# A nanobody against a MarR-type helix-turn-helix protein

Target, an HTH marR-type domain-containing protein: MTTQDSTPPAVNENPRRTPPQDDPTPALERFLTYRLHVLNKITDRETNRAYLSDCGIPLGEARCLAAIGRYAPLSVNDLARAANLNKGQASRSAQALVDRGLVEKALSASDGRGVVLTPTQAGMAHYQRIIALIARRNEEIFGCLDAAEQTALGGMLDRLIEHLQDREDRAGDDDS

Starting nanobody: EVQLVESGGGLVQAGGSLRLSCVASGIISSDALLAWYRQPPGNERDWVATIRKGRTWYADSVKGRFTVSRDNAKNTLYLQMNSLEPEDTATYYCWDYDRIIWGQGTLVTVSS

Co-folded model of the target and the binder:
Amino acid sequence: MTTQDSTPPAVNENPRRTPPQDDPTPALERFLTYRLHVLNKITDRETNRAYLSDCGIPLGEARCLAAIGRYAPLSVNDLARAANLNKGQASRSAQALVDRGLVEKALSASDGRGVVLTPTQAGMAHYQRIIALIARRNEEIFGCLDAAEQTALGGMLDRLIEHLQDREDRAGDDDS
Amino acid sequence: EVQLVESGGGLVQAGGSLRLSCVASGIISSDALLAWYRQPPGNERDWVATIRKGRTWYADSVKGRFTVSRDNAKNTLYLQMNSLEPEDTATYYCWDYDRIIWGQGTLVTVSS
Repeated sequence: MTTQDSTPPAVNENPRRTPPQDDPTPALERFLTYRLHVLNKITDRETNRAYLSDCGIPLGEARCLAAIGRYAPLSVNDLARAANLNKGQASRSAQALVDRGLVEKALSASDGRGVVLTPTQAGMAHYQRIIALIARRNEEIFGCLDAAEQTALGGMLDRLIEHLQDREDRAGDDDS
Repeated sequence: EVQLVESGGGLVQAGGSLRLSCVASGIISSDALLAWYRQPPGNERDWVATIRKGRTWYADSVKGRFTVSRDNAKNTLYLQMNSLEPEDTATYYCWDYDRIIWGQGTLVTVSS
């Protein structure tokens, strides 16, 4: 007699959980843009804490150093593109990394008038710690997906990024 | 498919020298970012040195003792290791950042 659970925990007729929709507007949380925002907020908070504790620099600077370590030599404009920042943000992060002794500025050898960014010896060593952290974070965030799922997700993300960059490039061109 | 093959490892006395080679089975861009890593017994893989277009970077623990270089005509990355210490004992791997591939590794043992 005490083996019966008389508590009715599942009142699934609660209309607040999944209200019917008779308008084309879906619930906010079903939009992919909303889900990407939620995922980004969760991962950025933990990742920023990890960068500060493990690498001693905030997330924004770490992302810039990762781009500089991978693609040096590069301009501030190239850095902005690689790190998905505007030029002002990229310039400030690059200067912060210079002030920390992790990045150096030089004149471009190819044209002599542009400033290019290159990691210092300490900067490349820091880059290695950042890459190790990124690899660990990648496993923590995506490890619930199997290899095939991660590959499929990567392909979809690449297609989306390329599509949006193509639109941005066309909108930025001024033929008038 | 490009493969990386390390060689030149072996047993050496402290204070001695070795030269490691990493030969690629296909052409590696002259612009490639290439590196040496090492994995000491029972430990994680550690960065040693990186090279791109003649510019080099070194971990603090090897700076001044190790020299990374490459010969583009031979598709070969080199690591000259001088003044070897017992702490340099590890399996050494080469790494191609663009192709995202590792070599199989070559064991270096430094005896005291």

The site combines helical target residues (G69–Y71, Q121, M124, A125, Y127, Q128, I131) with a loop (A72, P73) and a short stretch containing T118 and P119. Numbering runs sequentially along each chain rather than following an antibody scheme. All structures and binding outcomes here were computed, and none was measured.

Each variant was built on the incumbent, the best design so far, and compared with it. Mutations always refer to the nanobody.

## CDR3 and the helical face

The first variant combined A32S, at a CDR1 position without steady contact, and Y97N, in CDR3. Y97 lay against target Y127 and hydrogen-bonded to target Q128. The pair was inferior by the score. N97 hydrogen-bonded to the target's Y127 and R70 backbone, while S32 found no steady partner. Binder L33, T56 and W57 each lost contact, suggesting a shift that gains elsewhere did not repay.

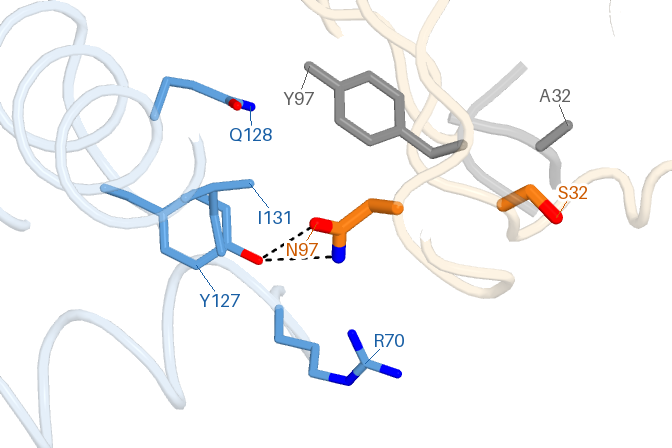
Y97N and A32S with target R70, Y127, Q128 and I131 (old side chains gray, new orange, target blue). Only one of the repeated predictions is pictured each time, with dashes for its possible hydrogen bonds; a bond that most other predictions lack is treated as absent in the text.

Y97E came next, with Y58F in CDR2, where Y58 bonded through its backbone to target Q121. The modelled interaction got weaker. F58 kept that bond and E97 hydrogen-bonded to target Y127, but position 97 lost target Q128 and binder L33 left target R70. Those losses may explain the result.

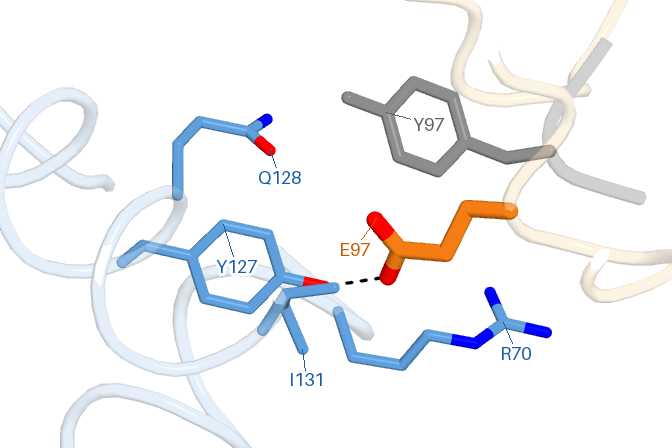
Y97E with target R70, Y127, Q128 and I131.

## CDR2 at the strand, CDR1 at the helix

R55Y replaced an arginine resting on target T118, and Y58R changed the residue bonded to target Q121. Together they were predicted to stabilize the complex, and this variant became the incumbent. Y55 covered target P73 as well as T118, while R58 kept the backbone bond. Aromatic rings sit well against proline, a plausible source of the gain, though neither mutation was tested alone.

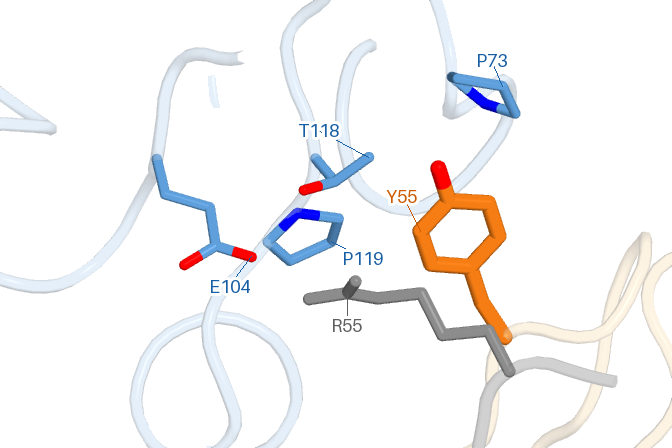
R55Y with target P73, E104, T118 and P119.

L33V shortened the CDR1 leucine that leaned on target R70. It was predicted to be very harmful, and the nanobody could not be placed reliably. Valine's shorter reach may have left R70 poorly supported.

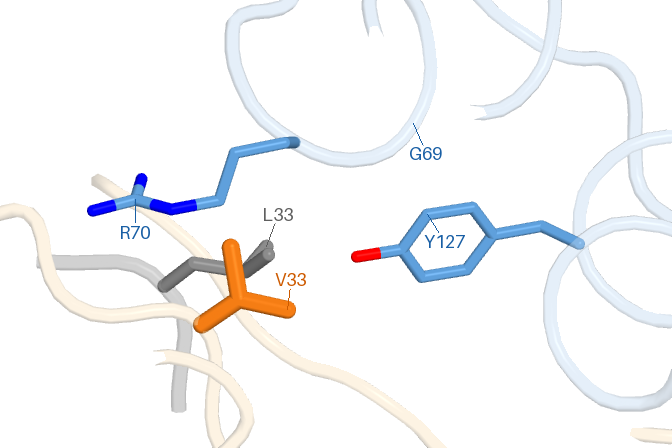
L33V with target G69, R70 and Y127.

Y55W enlarged the ring over target P73 and T118, while Y97S removed the ring now touching target R70 and Y127. This variant greatly underperformed in silico. W55 retained both partners, but S97 only grazed its own, and binder T56 and W57 lost contacts with target Q121. Reduced packing is a likely cause, with neither mutation isolated.

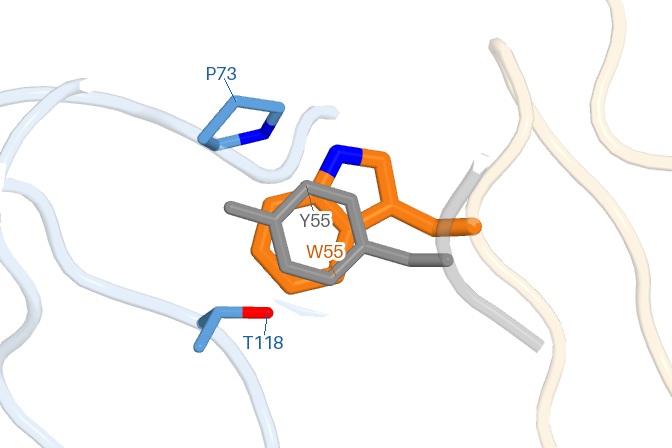
Y55W with target P73 and T118.

L33V, beside target R70, returned with T56V, at a threonine whose backbone bonded to target Q121. The pair was inferior by the score. V33 still touched R70, and binder D31 gained a salt bridge to it, but V56 lost the Q121 bond and binder Y55 slipped off target T118. The new bridge may explain why this fared less badly than L33V alone.

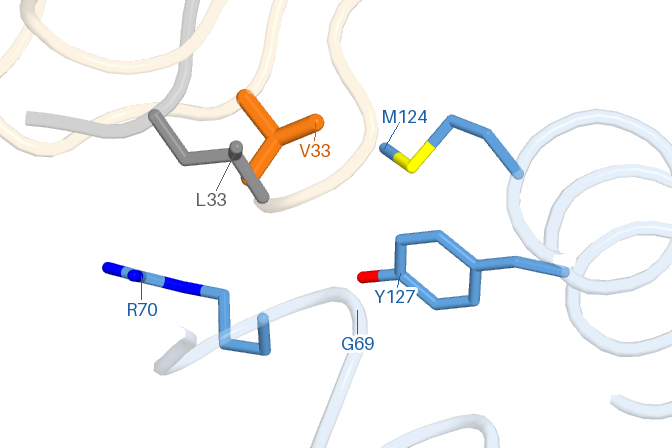
L33V with target G69, R70, M124 and Y127.

## Around target R70

L33F put a ring at the contact with target R70, and T50Y enlarged a CDR2 residue that only brushed target M124 and Q128. The modelled interaction got much weaker. No dependable binding arrangement emerged, perhaps because the added bulk crowded the helical face.

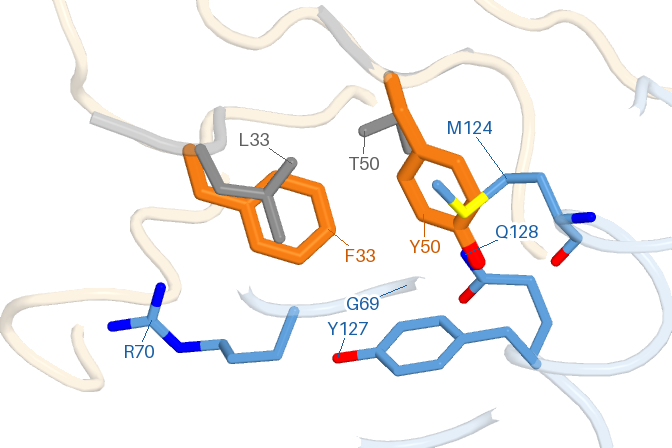
L33F and T50Y, laid onto the earlier design's pose, with target G69, R70, M124, Y127 and Q128.

L33A trimmed the same leucine, alongside R52H. Binder R52 hydrogen-bonded to the backbone of target R70, Y71 and A72 and lay against Y71. The combination was predicted to destabilize the complex severely. Its placement was uncertain, and both replacements may have been too short for their partners.

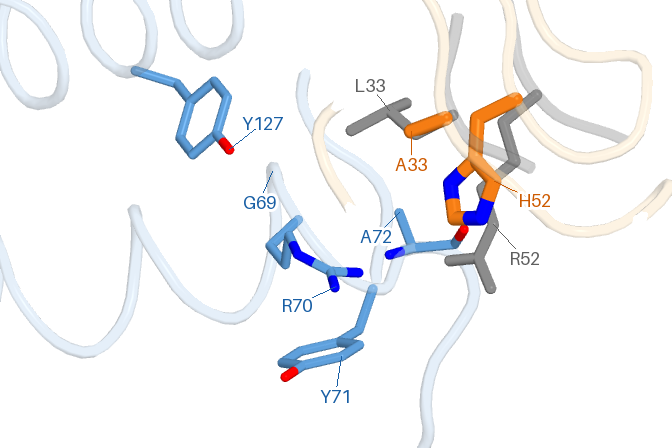
R52H and L33A with target G69, R70, Y71, A72 and Y127.

L33R and Y97F altered two residues touching target R70, the latter also touching target Y127. The variant was far inferior by the score and had no trustworthy pose. Y97F removed only a hydroxyl, whereas L33R brought positive charge toward R70, making repulsion a reasonable but unproven explanation.

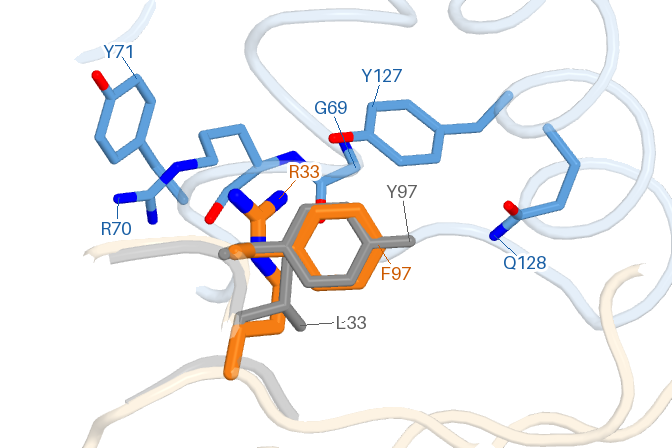
L33R and Y97F, laid onto the earlier design's pose, with target G69, R70, Y71, Y127 and Q128.

R52E reversed the charge facing the target's R70–A72 backbone. It came with W57F, at a tryptophan that hydrogen-bonded to the target's P119 backbone and nestled against P119, Q121 and M124. The pair underperformed badly in silico, with no reliable docking. Neither new side chain can donate a hydrogen bond, so both anchors may have failed.

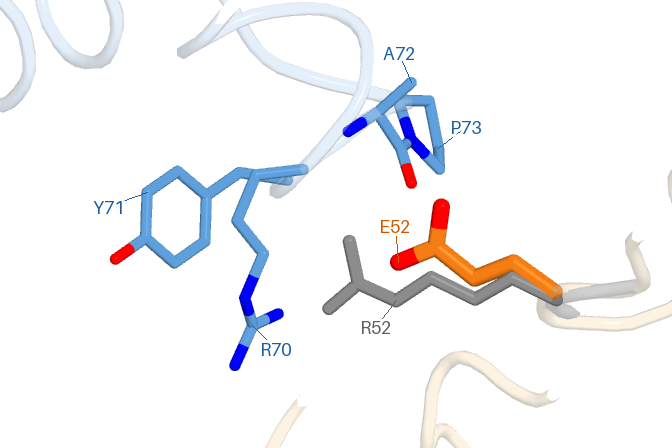
R52E, laid onto the earlier design's pose, with target R70, Y71, A72 and P73.

## The target's Y127 patch and the neighbouring loop

Y97Q alone replaced the ring touching target R70 and Y127. It was predicted to be harmless, scoring about the same, and the incumbent stayed. Q97 kept only the R70 contact, so a ring against Y127 was apparently dispensable.

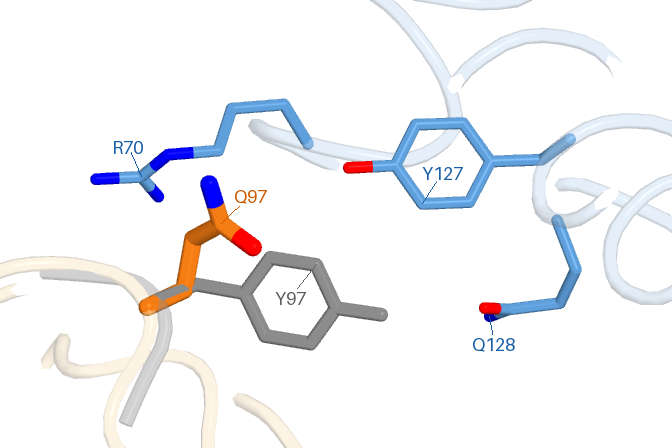
Y97Q with target R70, Y127 and Q128.

R52S shortened the donor to the target's R70–A72 backbone, while Y97F again altered the ring beside target R70 and Y127. The modelled interaction became far weaker, and the pose was left unresolved. Serine probably could not reach the loop, though harm from Y97F cannot be excluded.

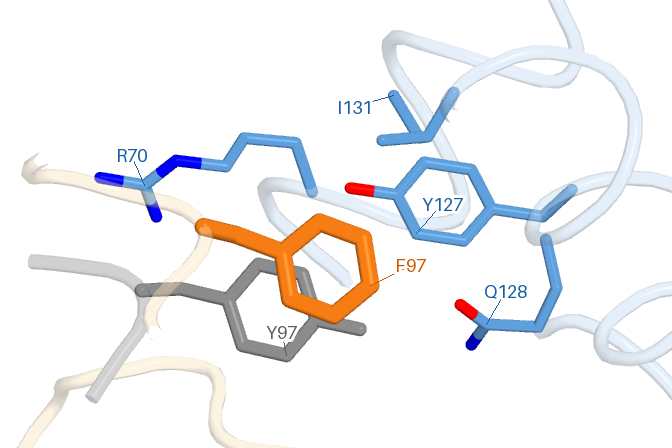
Y97F with target R70, Y127, Q128 and I131.

Y55V and Y97D removed the rings over target P73 and T118 and over target R70 and Y127, respectively. They were predicted to be strongly harmful. D97 formed a salt bridge with R70 and a hydrogen bond to Y127, but V55 had no steady contact. The new polar bonds apparently could not replace the lost packing.

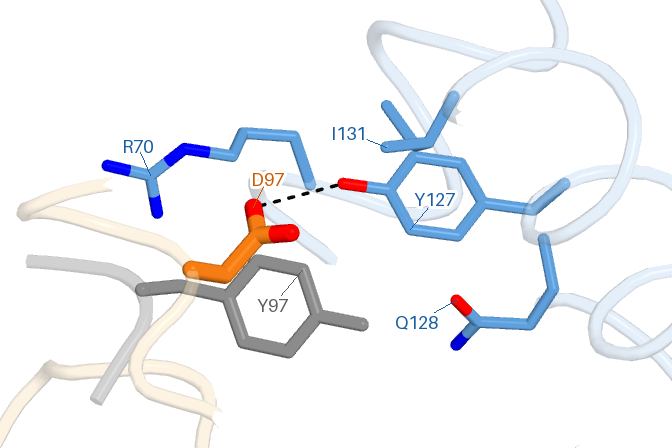
Y97D with target R70, Y127, Q128 and I131.

R52W changed the donor to the target's R70–A72 backbone, and D98Y replaced the CDR3 aspartate salt-bridged to target R70. The variant was far inferior by the score. No credible pose was found, plausibly because bulky rings had displaced two polar anchors.

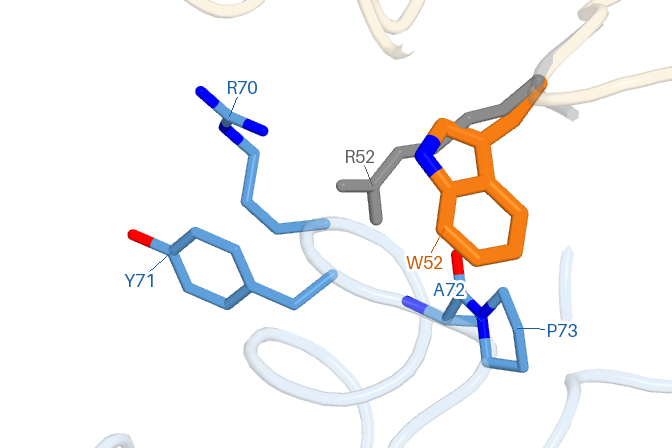
R52W, laid onto the earlier design's pose, with target R70, Y71, A72 and P73.

Y97W alone enlarged the ring touching target R70 and Y127. It outperformed the incumbent in silico and replaced it. W97 gave up R70 but spanned target Y127 and I131, suggesting that the broader indole buried more nonpolar surface.

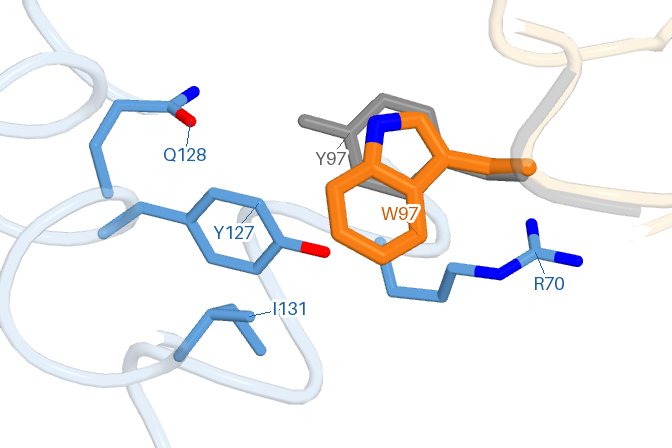
Y97W with target R70, Y127, Q128 and I131.

L33M changed the leucine against target R70. R52K accompanied it, replacing an arginine that now bonded to the backbone of target Y71 and A72 but sat near the like charge of R70. The pair was predicted to stabilize the complex and was carried forward. M33 reached target R70, M124 and Y127, and K52 kept the backbone bonds without the close charge encounter. Binder W97 also regained R70, adding a backbone hydrogen bond. Fuller packing, reduced repulsion or both may have helped.

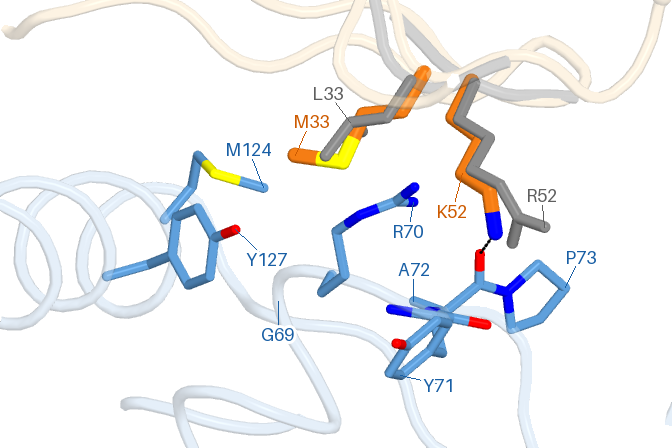
R52K and L33M with target G69, R70, Y71, A72, P73, M124 and Y127.

## The assembled interface

The best design carried L33M, R52K, R55Y, Y58R and Y97W. It was far superior to the start by the score, and its interface was predicted with confidence.

Final nanobody: EVQLVESGGGLVQAGGSLRLSCVASGIISSDAMLAWYRQPPGNERDWVATIKKGYTWRADSVKGRFTVSRDNAKNTLYLQMNSLEPEDTATYYCWDWDRIIWGQGTLVTVSS

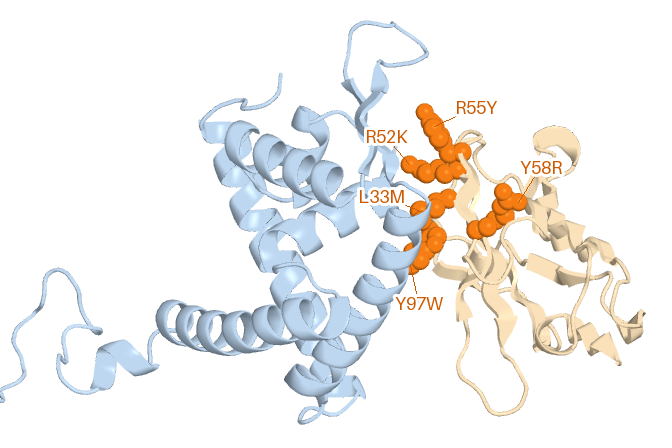
The final complex, with the target pale blue, the binder pale orange and the changed side chains as orange spheres.

The predictions favor a long, flexible, nonpolar side chain at binder position 33, reaching target R70, M124 and Y127. At 52 they favor a long, positive donor to the target's Y71–A72 backbone. Tyrosine suited position 55 over target P73 and T118, and tryptophan suited 97 over target Y127 and I131, although glutamine there matched tyrosine.

The favored design also kept D98 paired with target R70, W57 against target P119, Q121 and M124, and backbone bonds from 56 and 58 to Q121. Framework Y37 and W47, never varied, met the helix around target Q128.

The predictions argue against valine at 33. More tentatively, since these came in pairs, they disfavor alanine, phenylalanine or arginine at 33, loss of the long cation at 52, a small residue at 55, and short polar or acidic residues at 97.